Designing a minibinder against a hemerythrin-like domain-containing protein

The binder covers a helical surface on a hemerythrin-like domain-containing protein from a Bacteroidota bacterium, where aromatic and aliphatic side chains lie among charged and polar ones. Every structure and outcome here is computed, and none comes from a binding experiment.

Target sequence: MKLEWDEAMSTGVKEVDDAHKLLMVWINKLTVDMRSGNGRKEIFSVLNFLEQYAALHFAHEEGCMLQYQCPSAESNKKAHEEFLEYFKRMKKQIETDGPTVKAVIDIKDAMGNWLKNHIMKTDICLAQCVKDGSTAIDV

Starting binder sequence: MSRKEIRKEIDKLLSELHELLVEFLEADDSDTGERKKIKKKIKRLVRKLMKLIKKDPDEDDEYDKKDMKFLKIVMKYVS

Predicted complex (target, then binder):
Amino acid sequence: MKLEWDEAMSTGVKEVDDAHKLLMVWINKLTVDMRSGNGRKEIFSVLNFLEQYAALHFAHEEGCMLQYQCPSAESNKKAHEEFLEYFKRMKKQIETDGPTVKAVIDIKDAMGNWLKNHIMKTDICLAQCVKDGSTAIDV
Amino acid sequence: MSRKEIRKEIDKLLSELHELLVEFLEADDSDTGERKKIKKKIKRLVRKLMKLIKKDPDEDDEYDKKDMKFLKIVMKYVS
Repeated sequence: MKLEWDEAMSTGVKEVDDAHKLLMVWINKLTVDMRSGNGRKEIFSVLNFLEQYAALHFAHEEGCMLQYQCPSAESNKKAHEEFLEYFKRMKKQIETDGPTVKAVIDIKDAMGNWLKNHIMKTDICLAQCVKDGSTAIDV
Repeated sequence: MSRKEIRKEIDKLLSELHELLVEFLEADDSDTGERKKIKKKIKRLVRKLMKLIKKDPDEDDEYDKKDMKFLKIVMKYVS
């Protein structure tokens, strides 16, 4: 299933929204690469990018939540750590067993579902913190 | 350019880079000419951004460090 941006996903922070949109498009790329027959190298190129970019985005989002003193900052950081650990395990499994169609679809669906749920939870908290605290922090 | 003006220009160009990346990823794989054109634009913009970040007098700025990491990841992917 293709991930599509919905304005309900907006956090009110353009840099975070841009990152979420880009992550969604990159996750969709996994399915396109499987259908086009691009092979192992291209699939791992996408998986490696997703891992690196997600880690970079999560670190930025964590910084924003601390800057705006969001109450859920610690639980959000923990959720990020758990997901990155999960992603690392799945990528290693694909490296070991090969990037089968099922394995790639499973990781794409897990990433997509996690990302949508995470955005919705983070969006409520971060958007409120930005609205409440924007006069105290210049960004 | 002042530090604030440099940071504003970096943010503007990063927004443009995000749009180009979405365009690149959504472009039809079979349209290799279009993908090559977009890829060239991405590489040019990444190099421009890297140069601009190096002009920022605060080399320890966390946003500049994050942006440089992002640009390196992008360049690796499109190369």

The 79-residue binder meets this surface mainly through helices 1 and 3. Each variant swaps binder residues in the template, the best design so far, and only an improved variant replaces it.

1. Q: Should Leu25→Glu be avoided? A: Not necessarily; it is predicted to be neutral. On helix 1, glutamate keeps leucine's packing against target Val25 and Trp26 and adds a salt bridge to target Lys29. The cost of partly burying a charge may cancel that gain.

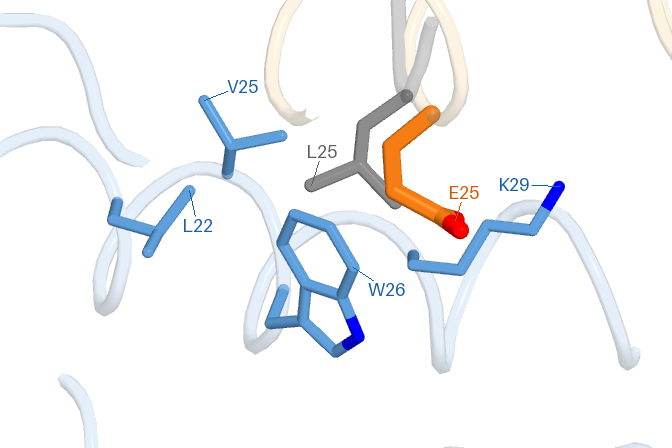
Leu25→Glu is shown with the old side chain gray, the new one orange, and target Leu22, Val25, Trp26 and Lys29 blue. Dashes in these pictures mark polar contacts in a single prediction; the discussion ignores those that don't recur across predictions.

2. Q: How does His18→Met/Arg35→Met look for binding? A: Poor; predicted binding deteriorates. On helix 1, Met18 still rests against target Asp18 and Leu22 but lacks histidine's hydrogen bond to target Tyr53. The helix 2 swap removes a positive charge near target Lys29, which should be harmless, so the lost bond is the likelier cause, though neither swap is tested alone.

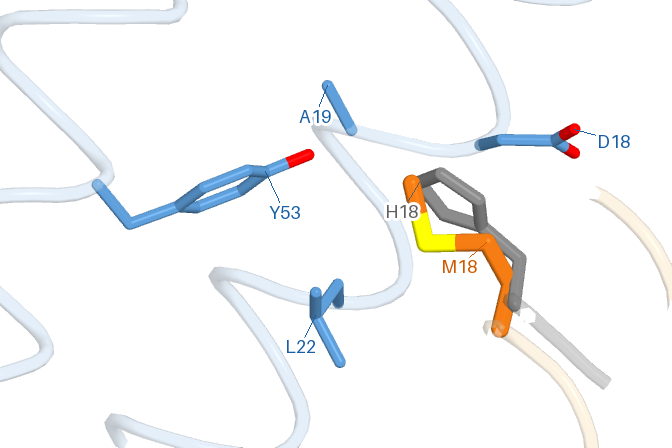
His18→Met is shown with target Asp18, Ala19, Leu22 and Tyr53.

3. Q: Up, down or flat: how does Asp11→Lys affect binding? A: Up, in the prediction. Aspartate on helix 1 sits near the likewise negative target Glu15, whereas lysine just grazes it. Relief of repulsion probably explains the gain. This variant becomes the template.

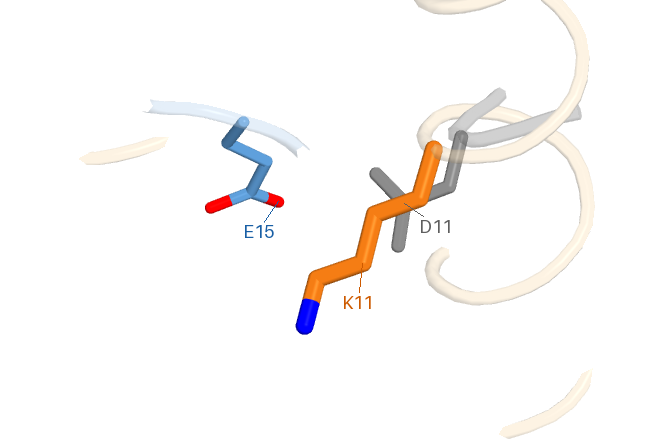
Asp11→Lys is shown with target Glu15.

4. Q: Does Gly33→Lys/Ile73→Met bind less or more avidly than the template? A: About equally avidly, as modelled. Position 33 on helix 2 makes no lasting contact either way. On helix 3, Met73 keeps isoleucine's contacts with target Phe49 and Gln52 and also reaches target Tyr53 and Leu56, with no evident net benefit.

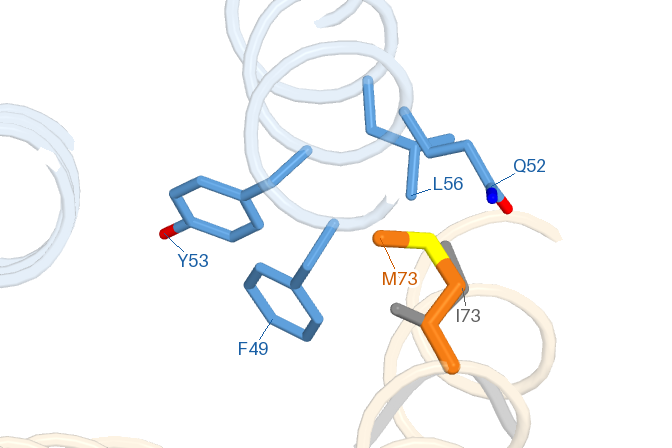
Ile73→Met is shown with target Phe49, Gln52, Tyr53 and Leu56.

5. Q: Does Asp29→Pro/Tyr77→His render the binder less effective? A: Yes, it is predicted to bind less well. Proline in the loop gives up aspartate's salt bridge to target Lys29. On helix 3, histidine touches target Trp26, as tyrosine does, along with target Ser45 and Phe49. The lost bridge, a stiffer loop or the smaller ring could each contribute.

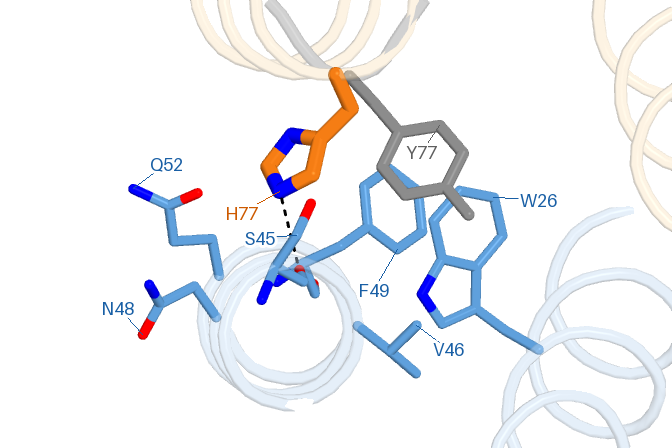
Tyr77→His is shown with target residues including Trp26, Ser45 and Phe49.

6. Q: Should Val22→Lys/Asp29→Glu/Arg35→Glu/Tyr77→Leu be avoided? A: Yes, predicted binding drops sharply. Valine on helix 1 lies against target Leu22 and Val25, while lysine only brushes target Lys21, and binder Glu26 loses contact with target Val25. Glu29 fails to keep the loop's salt bridge, Glu35 has no stable partner, and Leu77 meets target Trp26 and Phe49. Putting a charge at a hydrophobic contact plausibly hurts, but no swap is isolated.

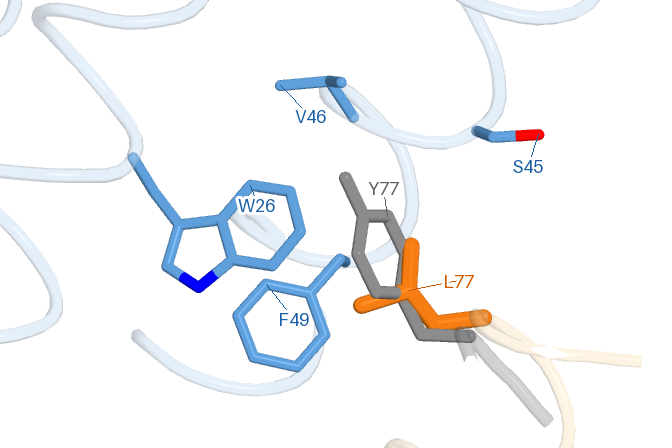
Tyr77→Leu is shown with target Trp26, Ser45, Val46 and Phe49.

7. Q: How does Tyr63→Arg look for binding? A: Unremarkable, with computed binding about unchanged. In this template the helix 3 tyrosine only skims target Gln67, and arginine finds no lasting contact, so there seems little to lose.

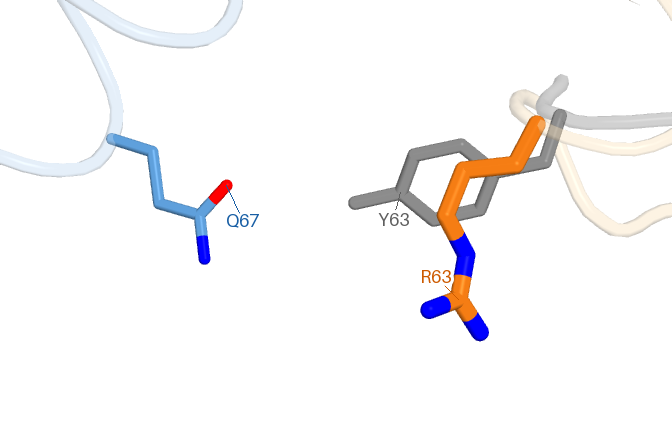
Tyr63→Arg is shown with target Gln67.

8. Q: Up, down or flat: how does Leu21→Tyr/Val22→Ile/Lys55→Glu/Lys66→Gln affect binding? A: Up, as modelled. On helix 1, Tyr21 keeps leucine's contact with target Leu22 and extends to target Trp26 and Phe49, while Ile22 adds target Lys21 to valine's contacts. On helix 3, Gln66 stays against target His60, now hydrogen bonding to it, and also meets target Leu56. Position 55 on helix 2 stays out of the interface. Fuller hydrophobic packing may explain the gain, which comes despite losing binder Asp29's salt bridge, but no single swap can be credited. All four enter the template.

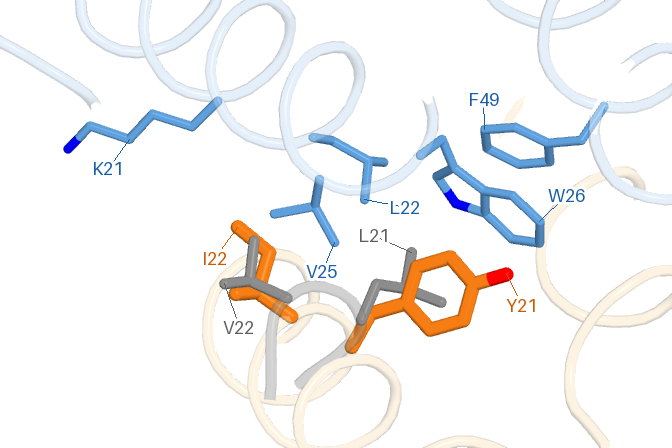
Leu21→Tyr/Val22→Ile is shown with target Lys21, Leu22, Val25, Trp26 and Phe49.

9. Q: Does Tyr63→Arg bind less or more avidly than the new template? A: Less avidly, by prediction. Here tyrosine leans on target His60 and hydrogen bonds to target Gln67. Arginine bonds to that histidine instead, binder Gln66 loses its own bond to it, and binder Tyr77 leaves target Asn48 and Phe49 while bonding to target Glu42. The swap may cost more now because it disturbs more contacts.

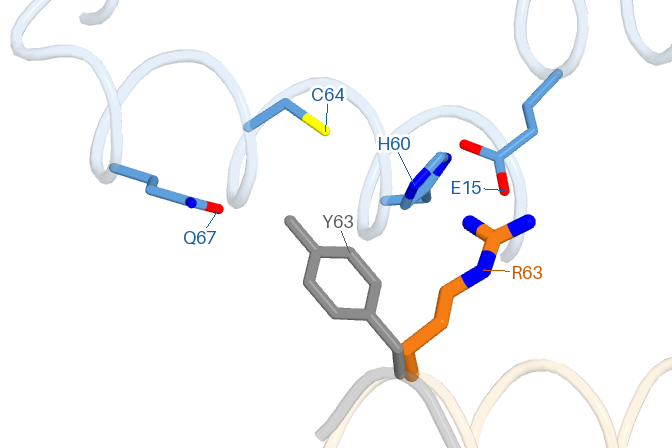
Tyr63→Arg is shown with target Glu15, His60, Cys64 and Gln67.

10. Q: Does Lys11→Val render the binder less effective? A: No, it is predicted to be about equally effective. Lysine forms a salt bridge with target Glu15 in this template, and valine simply rests against that residue. This suggests that removing aspartate matters more than supplying a positive charge.

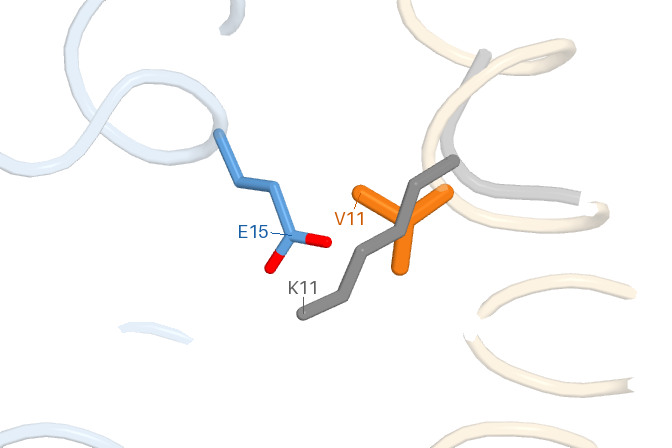
Lys11→Val is shown with target Glu15.

11. Q: Should Tyr63→Arg/Ile73→Met be avoided? A: Not necessarily; the pair is computed to be neutral. Arg63 again trades a hydrogen bond to target Gln67 for one to target His60, and binder Gln66 again loses its bond. Met73 adds target Tyr53 to isoleucine's contacts. Comparison with variant 9 suggests that methionine offsets arginine's cost, but neither is carried forward.

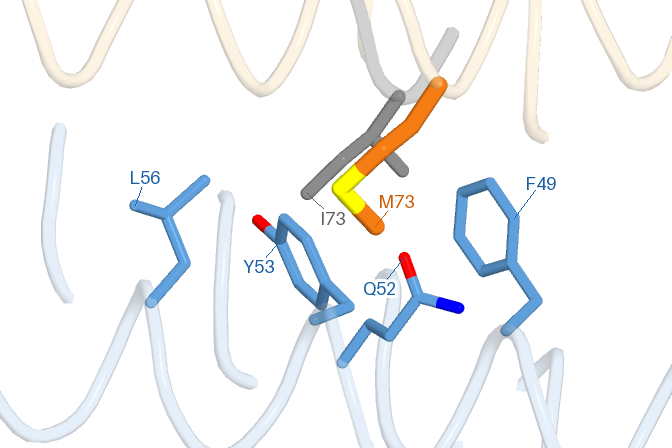
Ile73→Met is shown with target Phe49, Gln52, Tyr53 and Leu56.

12. Q: How does Lys76→Asn look for binding? A: Poor; modelled binding weakens. Lysine on helix 3 hardly reaches target Gln52, and asparagine has no regular partner, so their own contacts explain little. Neighbouring binder Tyr77 loses its packing with target Asn48 and Phe49, perhaps because asparagine supports a helix less well.

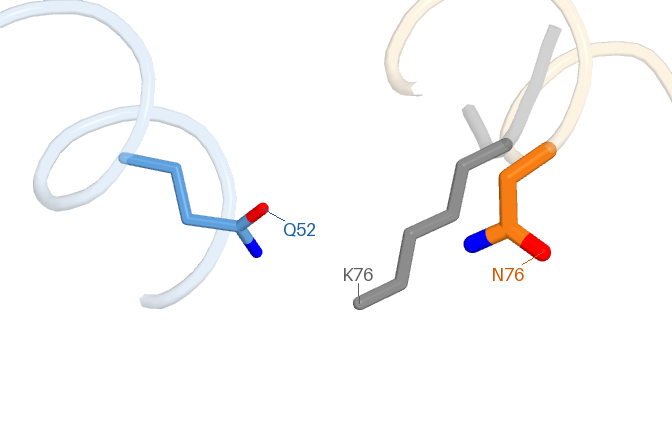
Lys76→Asn is shown with target Gln52.

13. Q: Up, down or flat: how does Phe70→Asn affect binding? A: Far down, in the prediction. The helix 3 phenylalanine lies against target Leu22 and Tyr53, whereas small, polar asparagine touches only target Leu56. Binder His18 and Ile22 also lose contact with target Leu22, suggesting that the ring anchors a hydrophobic cluster involving both binding helices.

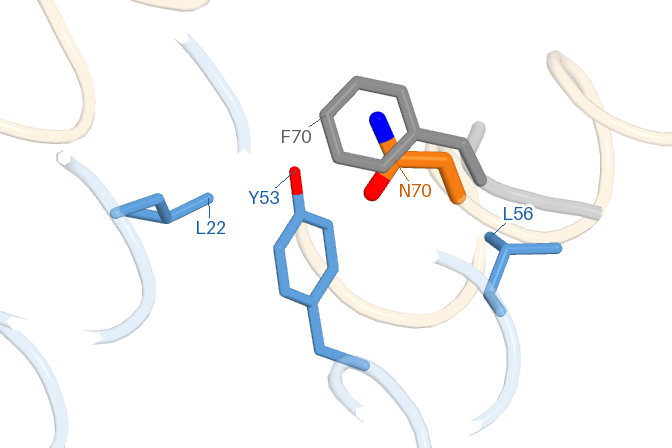
Phe70→Asn is shown with target Leu22, Tyr53 and Leu56.

14. Q: Does Glu19→Ile bind less or more avidly than the template? A: About equally avidly, as computed. Although this position is on helix 1, neither side chain consistently engages the target, so the added hydrophobic surface probably goes unused.

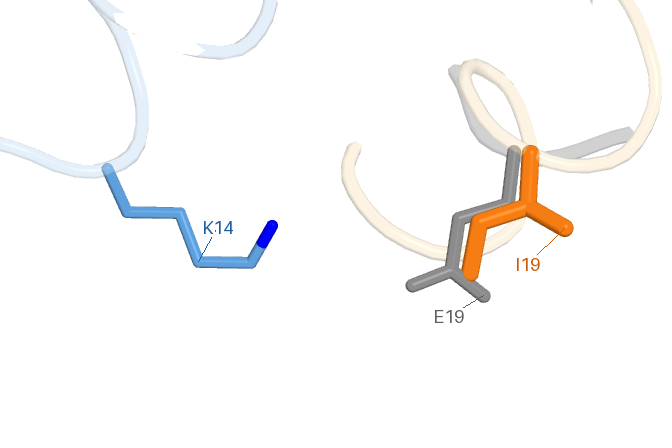
Glu19→Ile is shown with target Lys14.

15. Q: Does Ile22→Leu/Gln66→Glu/Lys69→Arg/Phe70→Met render the binder less effective? A: Yes, far less effective, by prediction. The template's residues on helices 1 and 3 together cover target Lys21, Leu22, Val25, Tyr53, Leu56 and His60. The variant cannot be placed reliably on the target, so its contacts are unknown. Losing the binder's Phe70 ring is a reasonable suspect given variant 13, but any of the swaps may contribute.

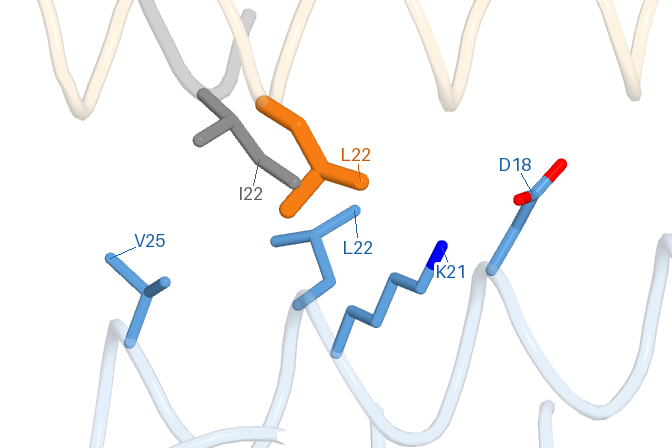
Ile22→Leu is shown with target Asp18, Lys21, Leu22 and Val25.

16. Q: Should Lys69→Gln/Val78→Ile be avoided? A: No, it boosts predicted binding. Gln69 on helix 3 sits against target Leu56 just as lysine does, and position 78 in the terminal loop makes no lasting contact either way. The contacts do not explain the gain. Both swaps enter the template.

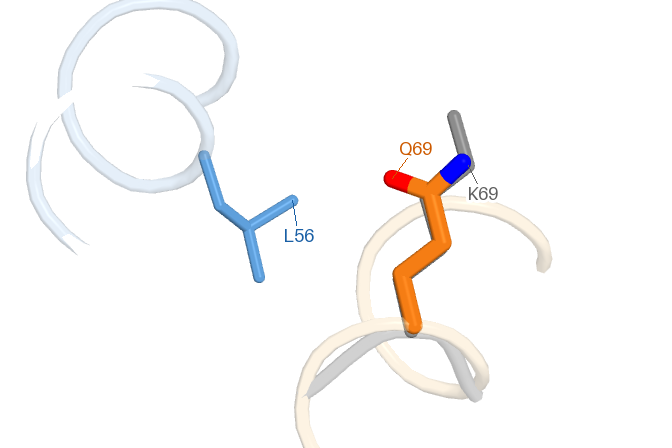
Lys69→Gln is shown with target Leu56.

The best design is variant 16, which carries Asp11→Lys/Leu21→Tyr/Val22→Ile/Lys55→Glu/Lys66→Gln/Lys69→Gln/Val78→Ile. It is predicted to bind far better than the start, with a confidently modelled interface.

Final binder sequence: MSRKEIRKEIKKLLSELHELYIEFLEADDSDTGERKKIKKKIKRLVRKLMKLIKEDPDEDDEYDKQDMQFLKIVMKYIS

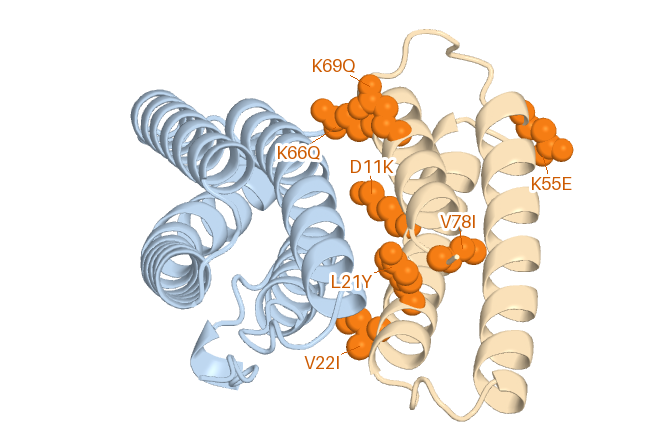
The final complex is shown with the target pale blue, the binder pale orange, and side chains that differ from the start as orange spheres.

The predictions favor a binder that covers target Leu22, Val25, Trp26, Phe49 and Tyr53 with hydrophobic side chains. The binder's aromatic Phe70 appears central, supported by rings at 21 and 77, aliphatic residues at 22 and 25 (where glutamate is also tolerated), and isoleucine or methionine at 73.

Around this core, the favored binder has His18 hydrogen bonding to target Tyr53, Tyr63 bonding to target Gln67, and glutamines at 66 and 69 against target Leu56. It keeps Lys76, and takes lysine or valine at 11, opposite target Glu15.

The predictions argue against a negative charge at binder position 11 and asparagine at 70 or 76. Less certainly, they disfavor lysine at 22, arginine at 63 and the loss of His18 or Tyr77. An extra salt bridge or added packing does not by itself ensure better predicted binding.